Our target is a PadR family transcriptional regulator from Blautia: MGEKTLRLDIISMIILKLLSGKEAYAYEIMQEMDQTFNGLLTIQRGTIYPALYRMEEEGLITGQKRLTGKRMERVYYHIEPKGYEELEKLSKKCLELTETLQFFLKQDQGFTSDMRNVK

Our starting design is a 74-residue minibinder: MDLEEKISRLLKALVSGDDISDEERQQLLFYFLVVYANNPGLLKDVIENNDEFSPKQKKKLKILYKRVSEIYDQ

This is the structural model for those sequences.
């Protein structure tokens, strides 16, 4: 249950970061995710499209149809001002989480053998 | 290289010792979060079932996994 909310937050953050650099359509976003994370994040169409829909409903991004090449229509997404605000919030939270986790990994001598009880 | 091997290499790098910088460790921890967000079950399976980890390393990885799950459930 909570993992679904986390997955959307991390996926949303990565989509917003990619769109902060350029406009893109869904397939380009999926390709860039896979390449950037060396296959550690391979997102499916069944996941990316619901995420894009929700992000558009929240006003974080906007999709617009464009003709690309020889009469090929694609929906290109671009990040909105609210999306930049959300990206900053998520990025700060992510950094705080990794700092906390790094503190845990560096503390070998100060904990009991049962590390599962450490905050 | 398949996904399980990529995850295993990530985890080994996180717990192999003190020859990585704080910046490198932070990047590896971000990748840990990405894997958790995308496939937490596979991440857990690799932690539990990979025999390349010492008992101390496995304990660290289990605690890391639990901490991530607790943080995201709050």
């Amino acid at each position: 249950m909570g993992e679904k909310t986390l997955r959307l937050d991390i996926i949303s953050m990565i989509i917003l970061k990619l769109l902060s650099g350029k406009e893109a359509y869904a397939y380009e976003i999926m390709q860039e995710m896979d390449q950037t994370f060396n296959g550690l994040l391979t997102i499916q169409r069944g996941t990316i499209y619901p995420a894009l829909y929700r992000m558009e409903e929240e006003g974080l991004i906007t999709g617009q149809k464009r003709l690309t090449g020889k009469r090929m229509e694609r929906v290109y997404y671009h990040i909105e001002p609210k999306g930049y605000e959300e990206l900053e919030k998520l990025s700060k939270k992510c950094l705080e989480l990794t700092e906390t986790l790094q503190f845990f990994l560096k503390q070998d001598q100060g904990f009991t053998s049962d590390m599962r009880n450490v905050k | 290289m398949d996904l399980e091997e990529k995850i295993s290499r990530l985890l080994k790098a996180l717990v192999s010792g003190d020859d990585i910088s704080d910046e490198e460790r932070q990047q590896l921890l971000f990748y840990f979060l990405v894997v958790y967000a995308n496939n937490p079950g596979l991440l857990k399976d690799v932690i539990e079932n990979n025999d390349e980890f010492s008992p101390k390393q496995k304990k660290k990885l289990k605690i890391l996994y639990k901490r991530v799950s607790e943080i995201y459930d709050q």

The site is largely hydrophobic. One target helix presents L97, T98, L101, Q102, F104 and L105, with charged K106 and D108 at the edge. Another patch includes L6, R7, I10, F37, L40 and L41. The binder covers both, mainly with helices 2 and 4. All the structures and outcomes we discuss are computed, and none is measured.

## Mutant 1

L3M, Y36F and D73L bring no predicted change from the running best, our starting design. Binder position 3 leaves target L40 and only grazes G39 and T42, while position 36 lets go of target E3 and L6. L73 makes no lasting contact. These edge contacts seem dispensable, and we keep the start.

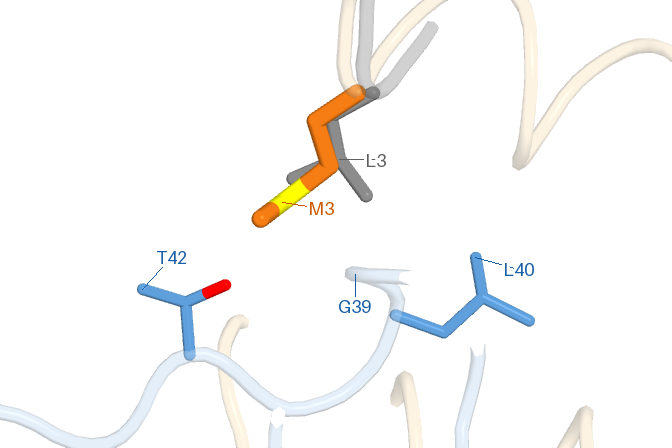
L3M beside target G39, L40 and T42, with the old side chain gray, the new one orange and target residues blue. Each close-up shows one of several predicted models, with close polar atoms joined by dashes; the text follows the consensus of the predictions, so the two can differ.

## Mutant 2

D22N, K59E and I63V keep predicted affinity at baseline. Binder N22 replaces a salt bridge to target K106 with a hydrogen bond, which may be an adequate substitute. V63 picks up target F104, and position 59 stays off the interface.

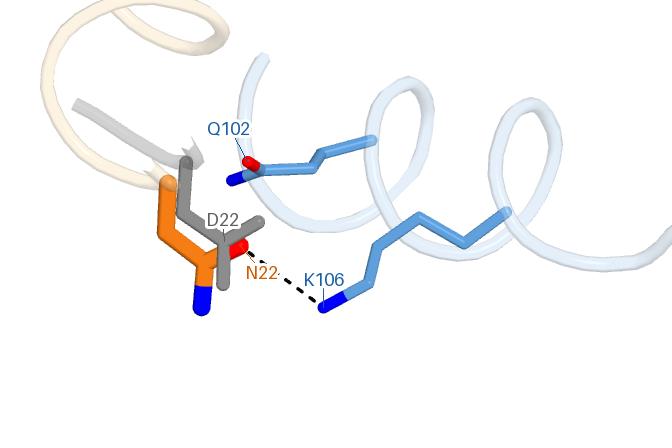
D22N with target Q102 and K106.

## Mutant 3

Against the running best, the L29Y, P40E, R67W variant loses heavily on predicted affinity. Binder Y29 meets the same target residues as the leucine: T98, L101, Q102 and L105. Nearby, though, binder D22 loses its salt bridge and R25 its hydrogen bond, so the ring may be too bulky. W67 also moves off target F104 toward L97 and L101, and E40 loses target E3, so the cause is uncertain.

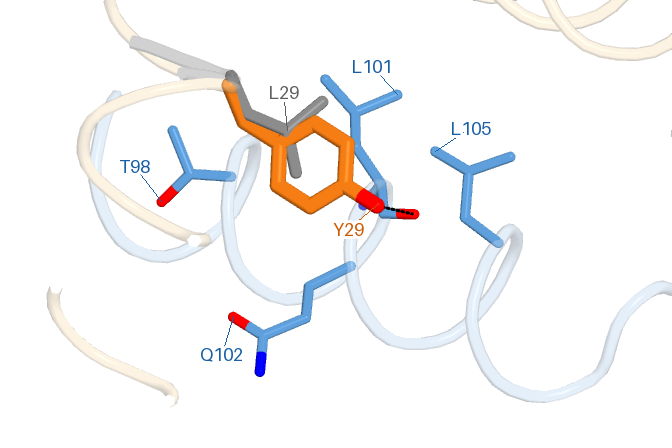
L29Y with target T98, L101, Q102 and L105.

## Mutant 4

With I71F and Y72L in place, predicted binding rises. Binder F71 stays on target L97, while L72 trades target L6 and L97 for I10. Further along helix 4, L64 gains target F104. Moving the ring by one position may seat this helix better on the nonpolar surface. Both mutations enter the running best.

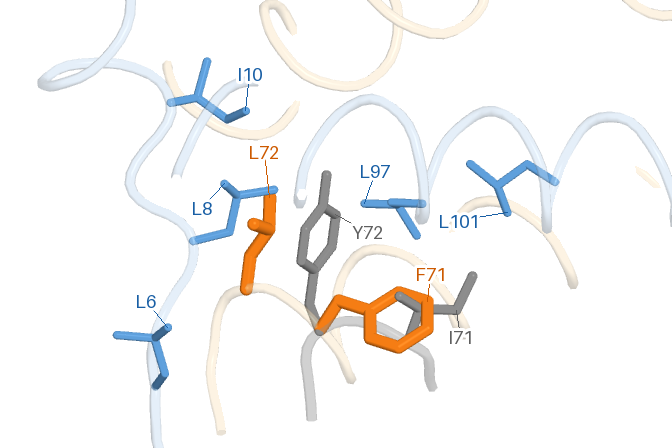
Y72L and I71F with target L6, L8, I10, L97 and L101.

## Mutant 5

F30V, V34G and N38F come out worse in the prediction. Binder F30 lies against target M13, F37 and C94, and valine holds none of them. Glycine at 34 gives up packing on target F37 and L41. F38 reaches additional hydrophobic residues, including target I11 and I43, but apparently cannot make up for the hollowed center.

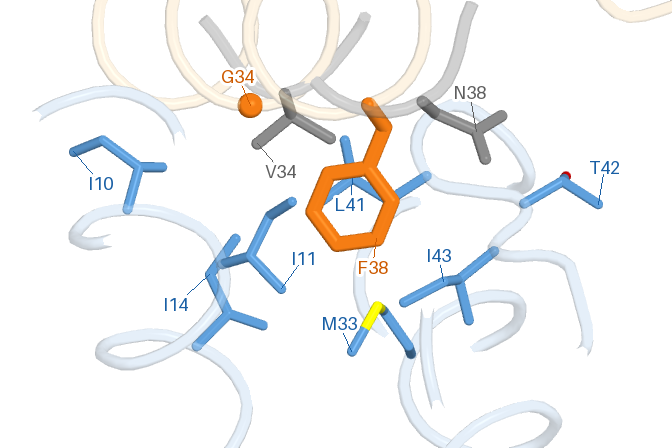
N38F and V34G with target I10, I11, I14, M33, L41, T42 and I43.

## Mutant 6

Predicted binding improves after M1P, L33I and L64I. Binder I33 keeps target L97 and exchanges T98 for I10, a more hydrophobic partner, while V34 gains target I14. I64 keeps the leucine's partners, and P1 has no stable contact. Better packing around 33 is a plausible reason, though it is not tested alone. All three are carried forward.

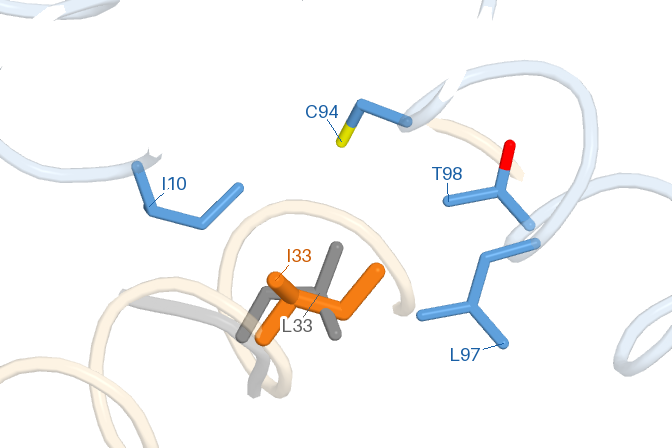
L33I with target I10, C94, L97 and T98.

## Mutant 7

L10Y with I64Y is a large predicted regression from the running best. Binder Y10 now rests on target L40, which the leucine only brushes. Y64 keeps target L101 and L105 but loses F104, and binder R25 loses its hydrogen bond to target Q102. The added bulk may pry this region apart.

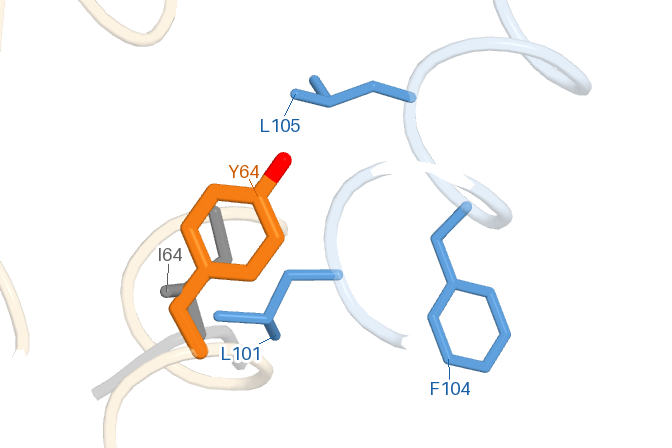
I64Y with target L101, F104 and L105.

## Mutant 8

With the running best as the baseline, R25K and N38Y lower predicted affinity. Binder Y38 adds hydrogen bonds to the target backbone at T42 and Q44. However, the shorter K25 lacks arginine's hydrogen bond to target Q102, and binder I63 and I64 both lose target F104. Those losses seem to outweigh the new bonds.

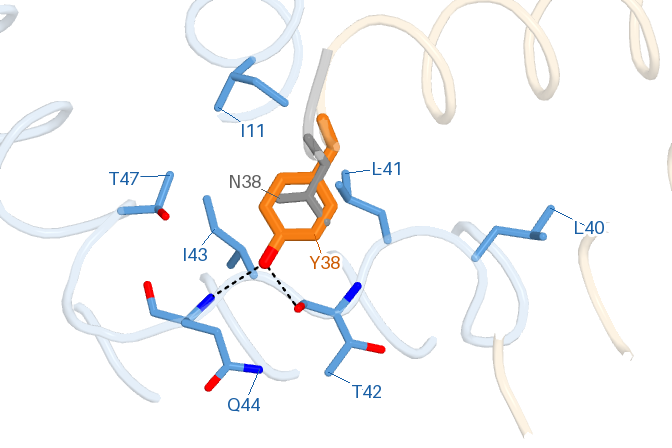
N38Y with target I11, L40, L41, T42, I43, Q44 and T47.

## Mutant 9

The Q26R, Y31P, N38H variant ties on predicted affinity. Binder R26 exchanges hydrogen bonds to target T98 for a salt bridge with E99. P31 nearly loses target F37 and L40, while H38 bonds to the backbone of target T42. Gains and losses may cancel, although proline is normally a risk inside a helix.

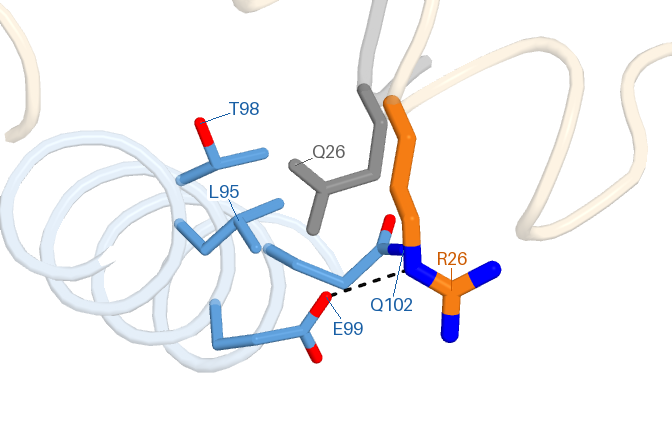
Q26R with target L95, T98, E99 and Q102.

## Mutant 10

With I64L and D73N, predicted binding stays level. Binder L64 covers target L101, F104 and L105 just as isoleucine does, so either appears to suit this hydrophobic patch. N73 drops the contact with target R7 at no evident cost.

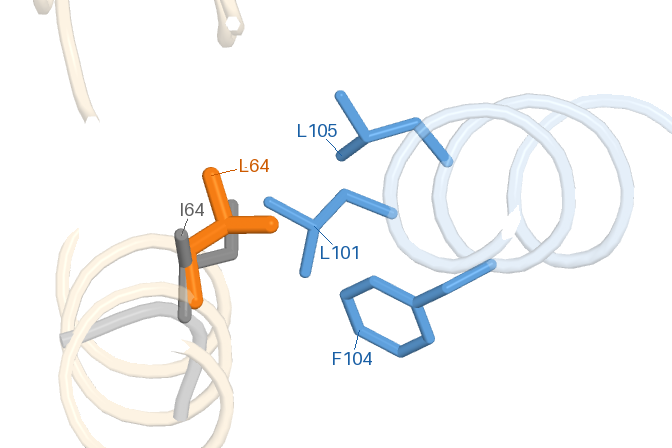
I64L with target L101, F104 and L105.

## Mutant 11

Q26F, V34L and D73N are computed to be far worse. Binder F26 cannot hydrogen-bond to target T98, L34 loses target L41, and the whole binder shifts. Since D73N appears in the previous tie, suspicion falls on the other two. Arginine at 26 also lacks those bonds yet ties, so the trouble may be a rigid nonpolar ring there, or crowding at 34.

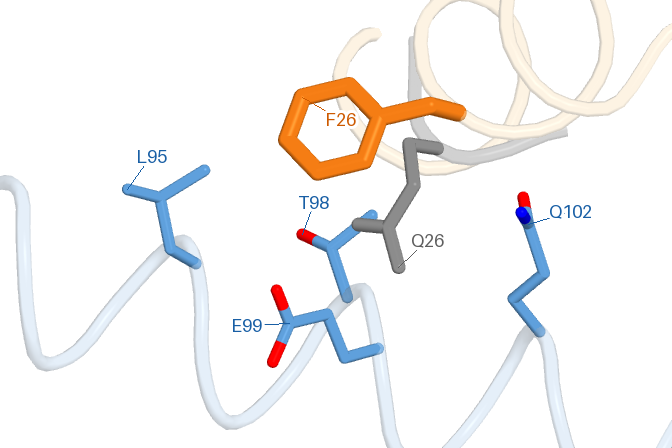
Q26F with target L95, T98, E99 and Q102.

## Mutant 12

After L29Q, I63T and I64P, predicted binding is sharply reduced. No reliable complex emerges, so we cannot read new contacts. The original binder side chains cover target L101, F104 and L105 between them. Polar replacements probably suit that surface poorly, and proline may break helix 4.

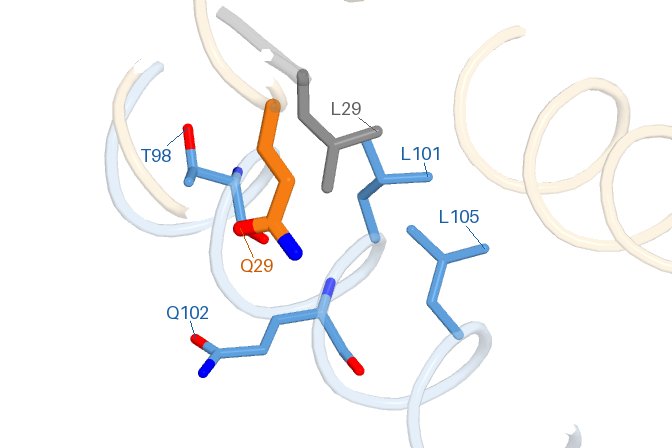
L29Q with target T98, L101, Q102 and L105.

## Mutant 13

G17D, Y31I and I64L give no predicted change from the running best. Binder D17 makes no lasting contact, and L64 again keeps the same partners. I31 only skims target F37 and L40, a further sign that the tyrosine's packing is not essential.

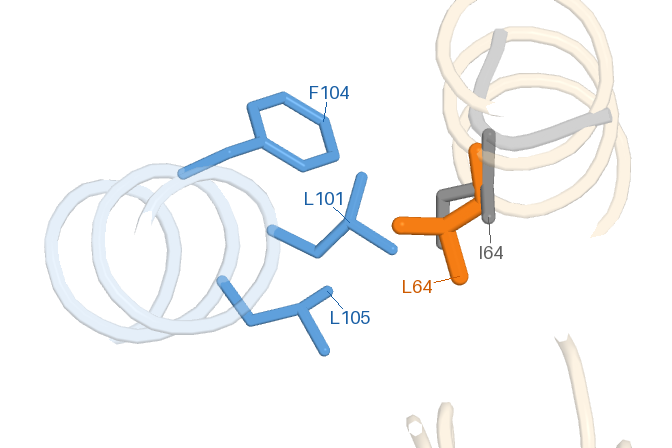
I64L with target L101, F104 and L105.

## Mutant 14

D22E, L29S and N38H lower predicted affinity greatly, and the binder's placement becomes too uncertain to interpret. E22 preserves the charge, and H38 is tolerated in mutant 9. That points toward binder S29, which is small and polar where leucine fills the space against target L101 and L105.

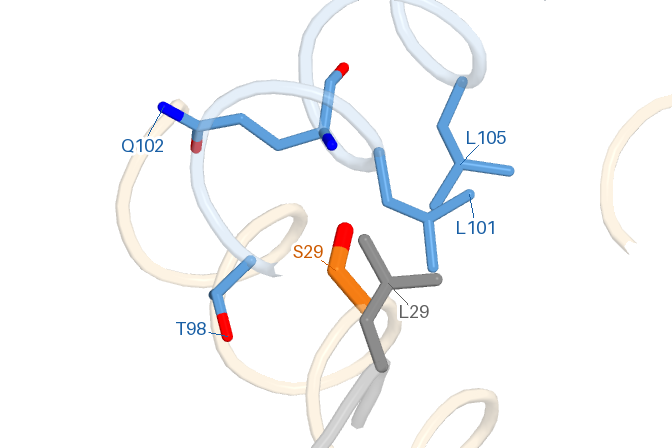
L29S with target T98, L101, Q102 and L105.

## Mutant 15

Against the running best, the G17E, N38K variant ties on predicted affinity. Binder E17 finds no stable partner, and K38 rests on target L41 as asparagine does. Both positions seem to have room for a charge.

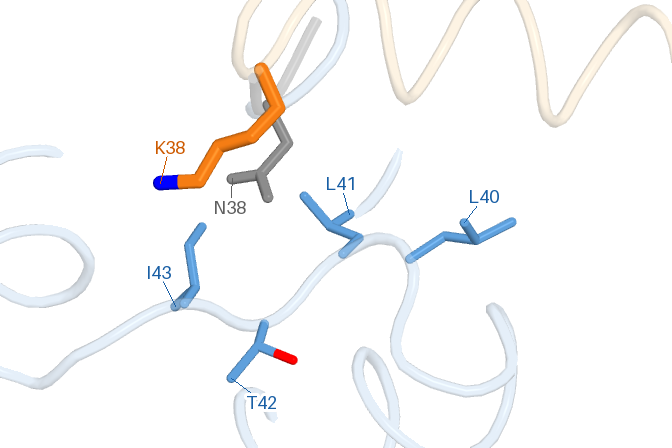
N38K with target L40, L41, T42 and I43.

## Mutant 16

With Y36L, N38Q and K59E in place, predicted binding rises. Binder position 36 goes from packing against target R7 to a backbone hydrogen bond with it, and binder Y31 gains a bond to the backbone of target T36. Q38 keeps target L41, and E59 remains off the interface. The new bonds may help, but no single mutation can take the credit. We keep all three.

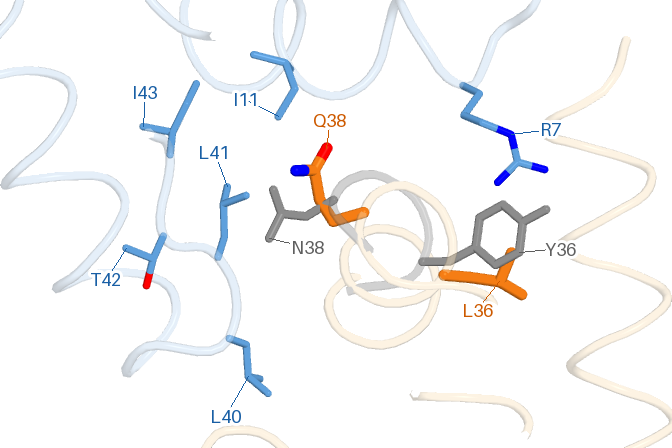
N38Q and Y36L with target R7, I11, L40, L41, T42 and I43.

## What the target wants

Mutant 16 is our best design, predicted to bind far better than the start. It carries M1P, L33I, Y36L, N38Q, K59E, L64I, I71F and Y72L.

Its sequence is: PDLEEKISRLLKALVSGDDISDEERQQLLFYFIVVLAQNPGLLKDVIENNDEFSPKQKEKLKIIYKRVSEFLDQ

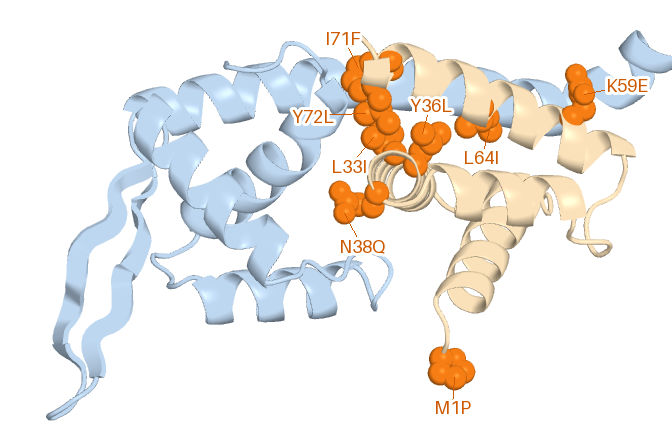
The final complex, with the target pale blue, the binder pale orange and side chains that differ from the start as orange spheres.

The predictions favor a closely fitted hydrophobic center. On binder helix 2, that means leucine at 29 against target L101 and L105, phenylalanine at 30 against M13 and F37, isoleucine at 33 against I10 and L97, and valine at 34 against I14, F37 and L41. On helix 4, they favor isoleucine or leucine at 64 against target F104 and its neighbors, and the pairing of F71 and L72 against target L97 and I10.

At the rim, they favor polar side chains: binder D22 or N22 facing target K106, R25 bonding to Q102, and Q26 or R26 near T98 and E99. Binder positions 17, 31, 59 and 73 look more forgiving.

The changes to avoid, though each is seen only alongside other mutations, are polar residues at 29, shrinking 30 and 34, proline at 64, and aromatic rings at 26, 29 or 64. Large rings at 38 add contacts, but appear only in mutants with weaker predicted binding.